Biochemist: What surface does this nanobody cover on its target, the gammaproteobacterial ribosomal RNA small subunit methyltransferase D?

Structural biologist: A patch of loops and neighboring strands, mixing charged and hydrophobic side chains. Every structure and binding outcome here is computed from models, not measured.

Biochemist: The target sequence is: MAKKRLGKKTAAPGRLRIVGGRLRSRVLPVPAVEGLRPTPERVRETLFNWLAEVTEGSRCLDLCAGTGALGFEALSRGAAQVTFVENSRVASSALQKAADLLEASNVTIANADALQWLATAPASAFDIVFVDPPYAAGLVPDLCRLLDTRGWLADRALVYLEHDKRQAAPLLPENWLSLKDKNAGNVRYCLFAVQAAR

The starting nanobody is: EVQLVESGGGTVQPGGSLRLSCEVSGTVFRFLRMGWDRQAPGKQRELVATIIGEASSAYADSVKGRFAISRDKDKNTVYLEMNNLKPEDTAVYYCDVVYRGSPSSGYEISWGQGTQVTVSS

Predicted starting complex, target first:
Amino acid sequence: MAKKRLGKKTAAPGRLRIVGGRLRSRVLPVPAVEGLRPTPERVRETLFNWLAEVTEGSRCLDLCAGTGALGFEALSRGAAQVTFVENSRVASSALQKAADLLEASNVTIANADALQWLATAPASAFDIVFVDPPYAAGLVPDLCRLLDTRGWLADRALVYLEHDKRQAAPLLPENWLSLKDKNAGNVRYCLFAVQAAR
Amino acid sequence: EVQLVESGGGTVQPGGSLRLSCEVSGTVFRFLRMGWDRQAPGKQRELVATIIGEASSAYADSVKGRFAISRDKDKNTVYLEMNNLKPEDTAVYYCDVVYRGSPSSGYEISWGQGTQVTVSS
């Protein structure tokens, strides 16, 4: 779906429409960056139906944020705060512009590499984390390990994960229990319930 | 603050069944999820089953297919049906709840005092 799209040629500017919540139907510009496309509306609808009873009041992390589709949807549905991590300066600037357009004061944007940020930044616990890195990079196991071991997950946090179903399932921490698991085309997207060490 | 009271524990033979109950009381703005942990002697506490909303549930691999979590919204009660019990299931079982106490608070977790389940051969 969204992350399978390839912008190998010249990318064109696009649009991100917020699907639900208090910002429903707001449209945000997506900068012309190769491979940068929002998560499809249908996938976002499915995910946030799964999260319907837990998004309000939550602290959310949009790791490898890209267009910010997941983080801005969480914001619209009542997240108390959303942190975006994005390594592209252009995409990161667009996230800030989108937050400004929405007049959102509860947004933090880090222009940083996700692995380095998780490894070195002062940790803060999140209730919901979206993990959607570029599939070819093979980053999922390391991102999840750092999330699990460096204080980034609140007790009983939820983790959303996308990966290419044609590749071996990524090695995940043993204390993550699968809540939802679906396929769409070549993409597998999953929601996990996390148990912190206690 | 929230109070959790577990019941339904006991001793059974392998292959037996038990049904655990947990009543949740107190002032809550919003329940986010409910679940069951267990702690066997000498082991760390582990999440056994959790339920979000009415239908979203997850289970540890060791109990999948044998345990079923459910919730009674009218009574703020969560249940754990445990079937085909094994000696490895022997543990103290704790109800847990993740909730918000007020519109301005973050997530909070409370556990009950636990109920003993013993599966003896």

Numbering runs sequentially along each chain, without an antibody scheme. How do they meet?

Structural biologist: The binder's R33, D37 and D96 gather around target R156. Its CDR2 lies across the strand residues L158, L177 and L179, while CDR3 reaches the target loop from V54 to S58.

Biochemist: The first mutant has F31→N and R33→N in CDR1, and A58→P in CDR2. How does it fare?

Structural biologist: It ranks far lower than the start, which remains the incumbent, our best design so far. No reliable binding arrangement emerges. Originally, binder R33 hydrogen-bonds to the backbone of target R156, A58 rests on target L177 and L179, and F31 has no stable partner. Losing either contact could matter.

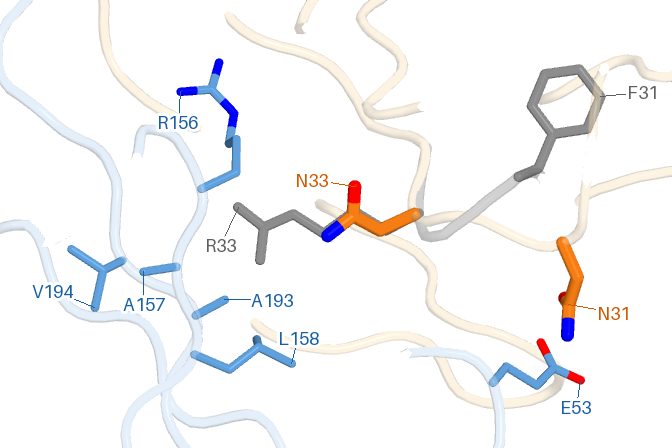
R33→N and F31→N near target E53, R156 and L158, with the mutant laid onto the earlier pose, old side chains gray, new ones orange and target residues blue. In every panel, a dashed line is a polar contact in that particular model; the text goes by what most predictions agree on, which may be fewer bonds.

Biochemist: What about E54→S in CDR2, with Y107→H and I109→V in CDR3?

Structural biologist: This is predicted to bind far better and becomes the incumbent. Histidine keeps tyrosine's hydrogen bond to the backbone of target V54 and adds one to that of E56, so a smaller polar ring may suit this loop. Binder V109 retains target R156 but loses D155. Binder position 54 has no steady contact either way, though removing an acid could help facing an acidic loop. The credit cannot be divided.

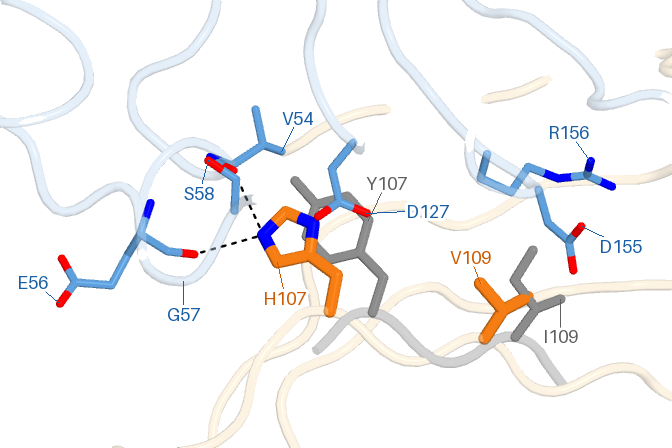
Y107→H and I109→V with target V54, E56, G57, S58, D127, D155 and R156.

Biochemist: And R30→K in CDR1 with S57→T in CDR2?

Structural biologist: The rank is essentially unchanged, so the incumbent stays. The lysine only grazes target E53, and the threonine skims L179 much as serine does, also brushing S178. Both conservative replacements sit at the margin.

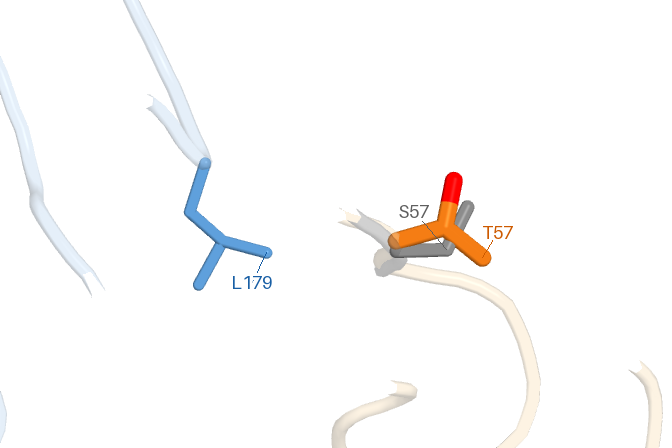
S57→T beside target L179.

Biochemist: What do I52→V and G53→T do in CDR2?

Structural biologist: They score about level with the incumbent and are not kept. The shorter valine holds target L179 but loses L158, while threonine makes only glancing contact with target A52 and E53.

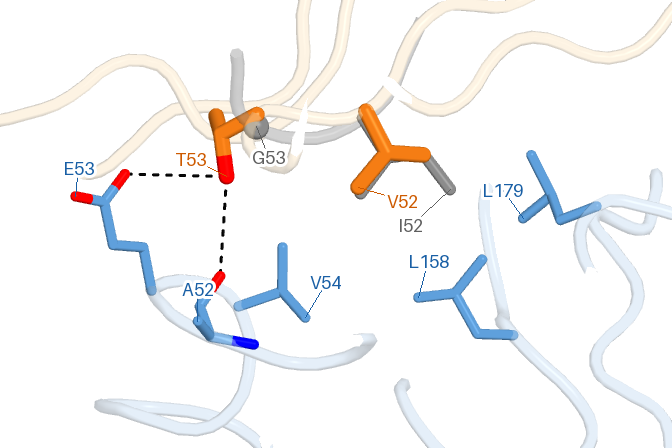
I52→V and G53→T with target A52, E53, V54, L158 and L179.

Biochemist: Suppose R30→K and S57→T return, joined by A58→G?

Structural biologist: The predicted effect is neutral, and the incumbent stands. Without its methyl, binder position 58 merely brushes target L177 and L179. Since the other two replacements are also neutral without it, that methyl seems dispensable.

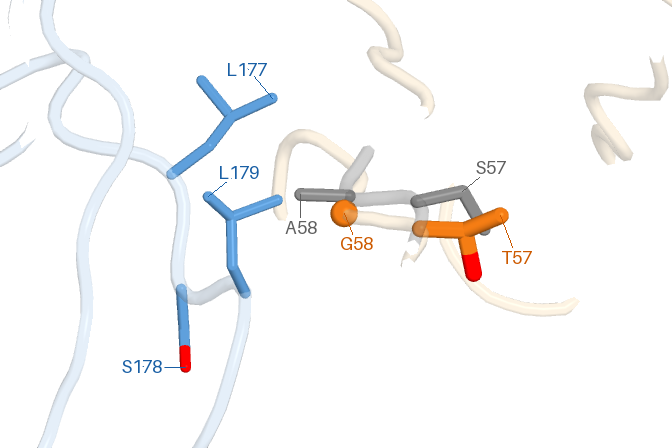
A58→G and S57→T beside target L177, S178 and L179.

Biochemist: How about S105→H and G106→N in CDR3?

Structural biologist: That mutant ranks lower and is dropped. Both positions skim target G57 before and after, and the asparagine also brushes A80. These contacts don't explain the decline, though losing a flexible glycine might strain the binder's loop.

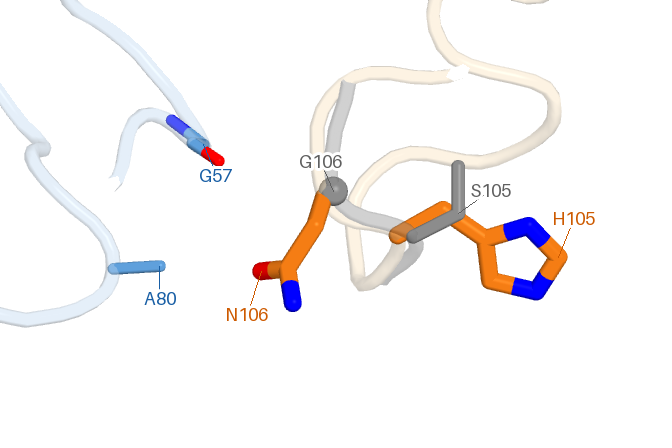
G106→N and S105→H near target G57 and A80.

Biochemist: And S54→L, S56→F and S57→A, all in CDR2?

Structural biologist: They rank alongside the incumbent, which stays. Binder position 56 trades a hydrogen bond to target K180 for aromatic contact with W50, L179, K180 and L191, perhaps an even exchange. The leucine finds no steady partner, and the alanine remains peripheral.

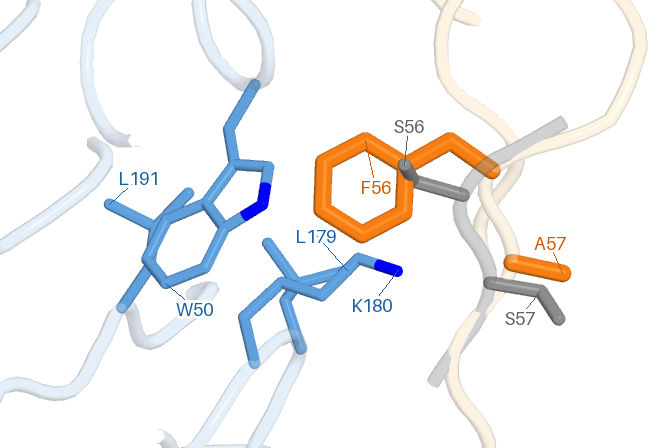
S56→F and S57→A with target W50, L179, K180 and L191.

Biochemist: What happens with I52→L, G53→A and A58→G?

Structural biologist: The predicted effect is positive, making this the incumbent. Leucine keeps isoleucine's hold on target L158 and L179, alanine settles against target E53, and glycine loosens contact with the strand. Binder R30 gains a salt bridge to target E53, while binder S56 loses its hydrogen bond to K180. A58→G looked neutral earlier, so I suspect the other two improve the fit.

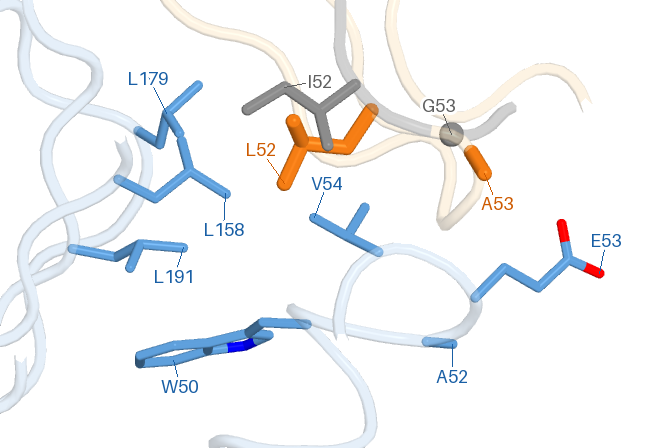
I52→L and G53→A among target W50, E53, V54, L158 and L179.

Biochemist: What about F31→Y and R33→W, with R100→N in CDR3?

Structural biologist: It scores far below the incumbent and is discarded. Tryptophan lies against target V54, R156 and L158 but lacks arginine's backbone hydrogen bond. Asparagine gives up the salt bridge to target E56, binder R30 loses its own to E53, and the tyrosine has no stable contact. Added bulk apparently cannot replace those polar links.

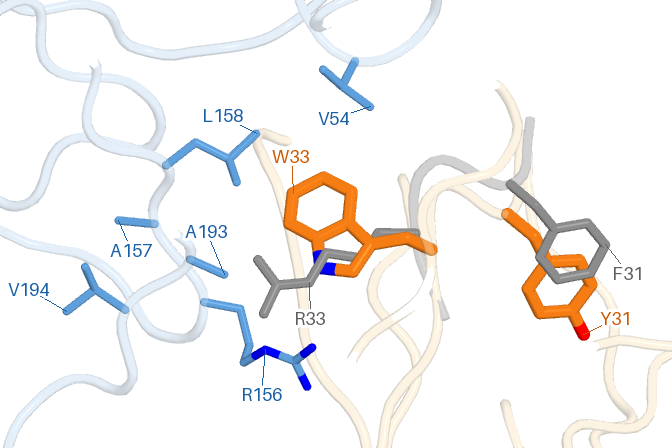
R33→W and F31→Y near target V54, R156 and L158.

Biochemist: And R30→S, S57→L and G58→F?

Structural biologist: Predicted binding is far worse, so none is kept. Serine cannot form the salt bridge to target E53, and the leucine has no steady contact. Phenylalanine reaches target L179 and K180, but binder T50 comes away from L179 and binder L52 from L158, suggesting that the ring displaces its neighbors.

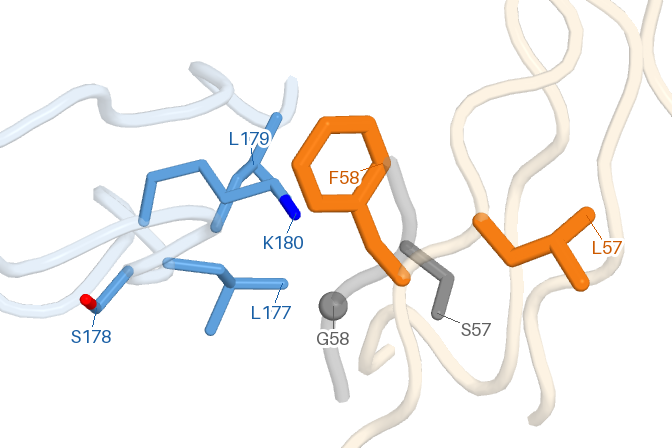
G58→F and S57→L beside target L177, S178, L179 and K180.

Biochemist: How does R33→W do with Y59→I in CDR2 and R100→K?

Structural biologist: It ranks far lower, leaving the incumbent in place. Tryptophan again lacks the hydrogen bond to target R156, and lysine, despite its charge, fails to keep the salt bridge to target E56. Binder position 59 stays marginal. As with the other tryptophan mutant, both arginines change together, so their costs cannot be separated.

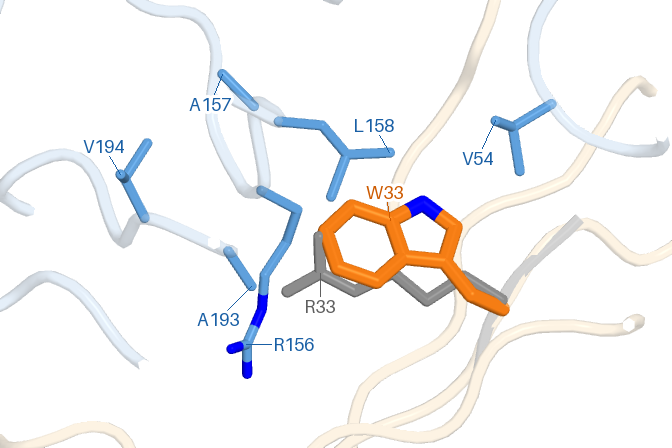
R33→W with target V54, R156, A157 and L158.

Biochemist: What of S56→Y with V109→H?

Structural biologist: There is no appreciable predicted change, and the incumbent stays. Tyrosine adds target W50 to serine's contact with K180, and histidine leans on R156 as valine does. Meanwhile binder S54 loses its packing against W50 and binder L32 leaves target V54, possibly offsetting the addition.

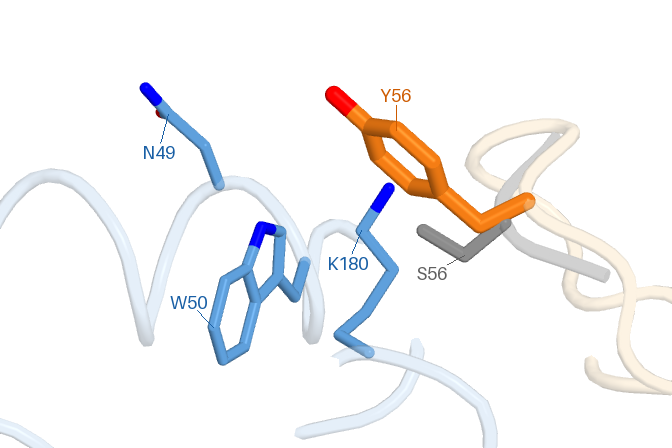
S56→Y near target N49, W50 and K180.

Biochemist: And S54→N, S57→T and G58→A?

Structural biologist: They score about the same and are not adopted. Binder S54 in the incumbent nestles against target W50 and hydrogen-bonds to its backbone; asparagine keeps only the bond. Threonine stays peripheral. Alanine regains target L177 and L179, but binder T50 and L52 lose some strand contact, so the changes may cancel.

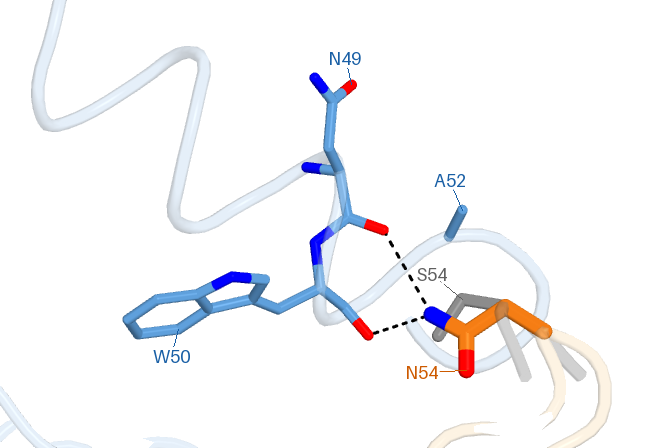
S54→N near target N49, W50 and A52.

Biochemist: What about L32→I in CDR1, with S105→V and G106→A?

Structural biologist: The predicted effect is negative, so the incumbent holds. Isoleucine keeps target V54 but loses E53, as do binder R30 and A53. Valine drifts from target G57, while alanine still skims it. Either the looser hold on E53 or the altered CDR3 backbone could be responsible.

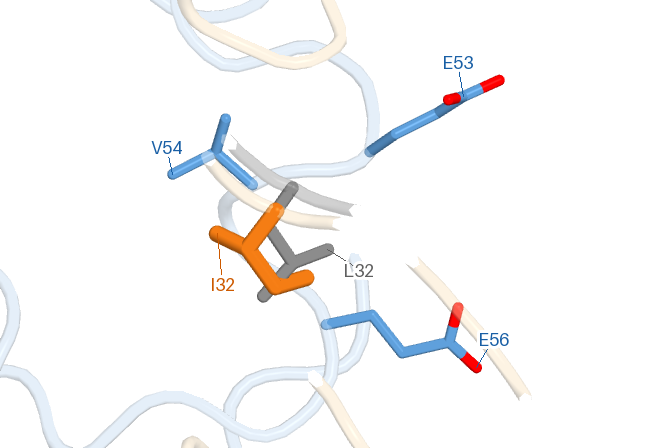
L32→I beside target E53, V54 and E56.

Biochemist: And L32→P with S56→V?

Structural biologist: This scores above the incumbent and takes its place. Valine contacts target W50 and L179 as well as K180, fitting a compact hydrophobic group into a largely nonpolar spot. Proline keeps target V54, gives up E53 and may stiffen CDR1. Binder L52 also gains target V54. Neither replacement is tested alone.

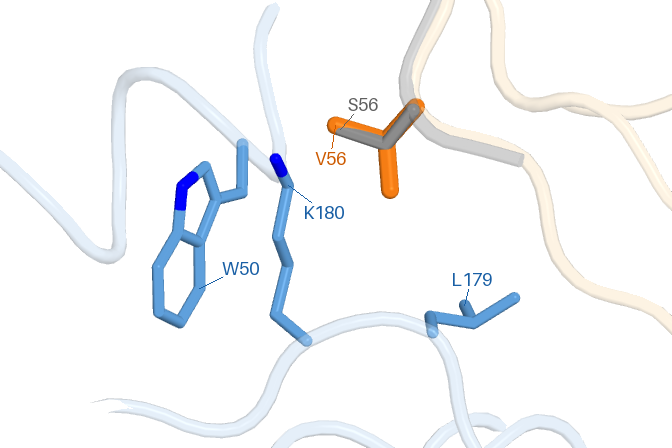
S56→V with target W50, L179 and K180.

Biochemist: What do L52→Q and the CDR3 replacement D96→L bring?

Structural biologist: The mutant is predicted to bind far worse and is set aside. Glutamine hydrogen-bonds to the backbone of target W50 but abandons L158 and L179, probably a poor trade on a hydrophobic patch. Leucine at 96 still touches target R156, yet removes a negative charge that may stabilize it.

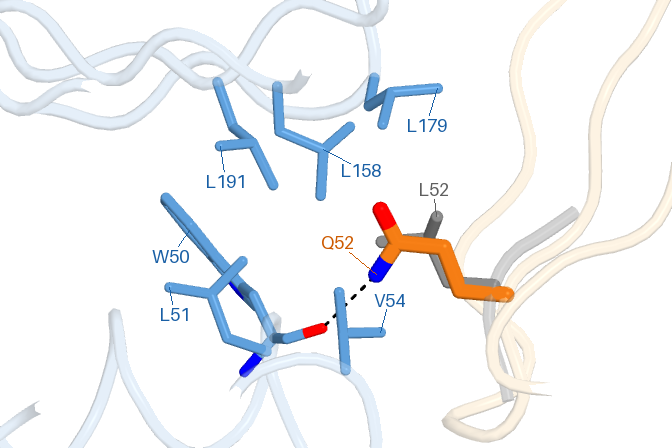
L52→Q among target W50, V54, L158 and L179.

Biochemist: How about R33→P, V56→H and S105→G?

Structural biologist: It ranks far below the incumbent, which stays. Proline touches target V54 instead of bonding to R156, and binder D37 loses its salt bridge to R156 too. Histidine gains a hydrogen bond to target K180 but leaves L179, while glycine remains marginal. The disturbance around R156 seems the likeliest cause.

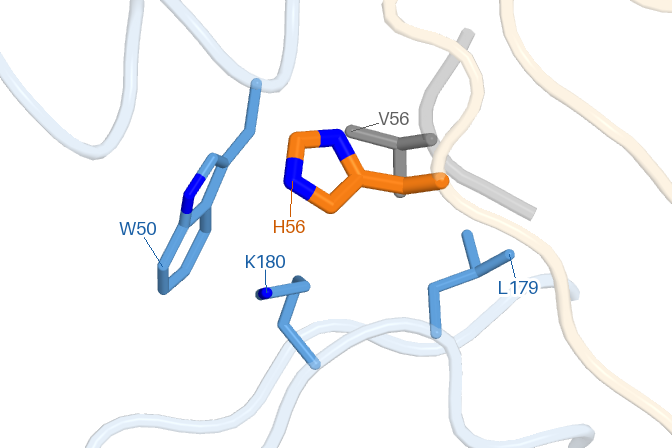
V56→H with target W50, L179 and K180.

Biochemist: And P32→L, R33→A and G58→D?

Structural biologist: The predicted effect is strongly negative, and nothing is kept. Alanine has no steady contact where arginine engages target R156, and leucine only grazes target E53 and V54. Aspartate puts a charge against target L179, from which binder V56 withdraws. Each could contribute.

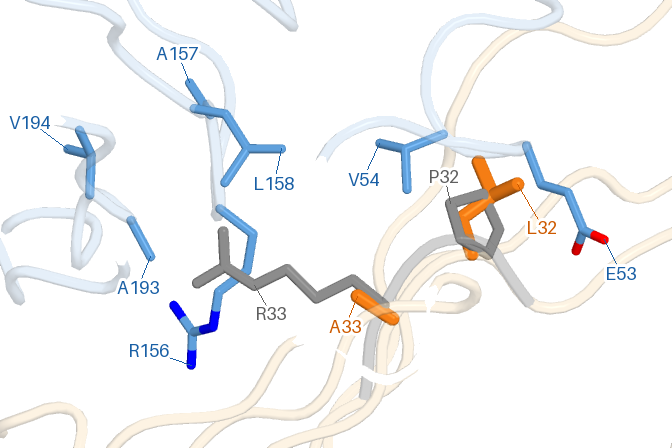
R33→A and P32→L near target E53, V54, R156 and L158.

Biochemist: Which design is best overall?

Structural biologist: The one carrying L32→P, I52→L, G53→A, E54→S, S56→V, A58→G, Y107→H and I109→V. It ranks far higher than the start, with a confidently predicted interface.

Its sequence is: EVQLVESGGGTVQPGGSLRLSCEVSGTVFRFPRMGWDRQAPGKQRELVATILASAVSGYADSVKGRFAISRDKDKNTVYLEMNNLKPEDTAVYYCDVVYRGSPSSGHEVSWGQGTQVTVSS

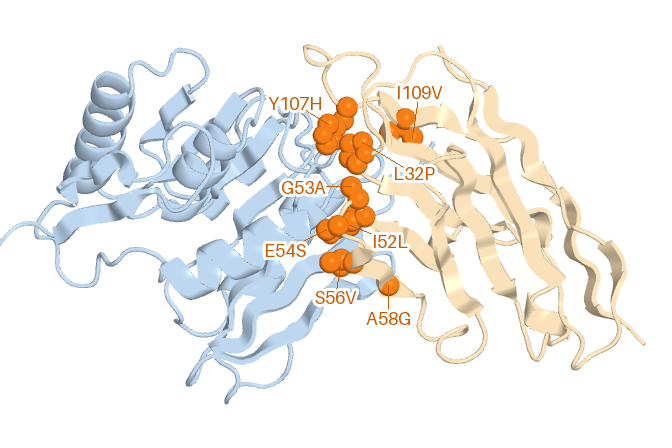
The final complex, with the target pale blue, the binder pale orange and side chains that differ from the start as orange spheres.

Biochemist: So what does this target want from a binder?

Structural biologist: Around target R156, the predictions favor acidic D37 and D96, nonpolar V98 and V109, and R33 bonding to the backbone despite the like charge. Every mutant lacking R33 ranks far lower, although each has other replacements too. Along the target's E53 to S58 loop, they favor arginine at binder position 100 for a salt bridge, histidine at 107 for backbone hydrogen bonds, and compact P32 and A53. Over target W50, L158 and L179, they favor hydrophobic L52 and V56, with a small hydrogen-bonding residue at 54 and glycine or alanine at 58.

Aromatics at binder position 56 appear tolerated, without predicted gain. The predictions argue against a polar residue at 52, bulk or charge at 58, and enlarging S105 and G106, though those warnings all come from combined replacements.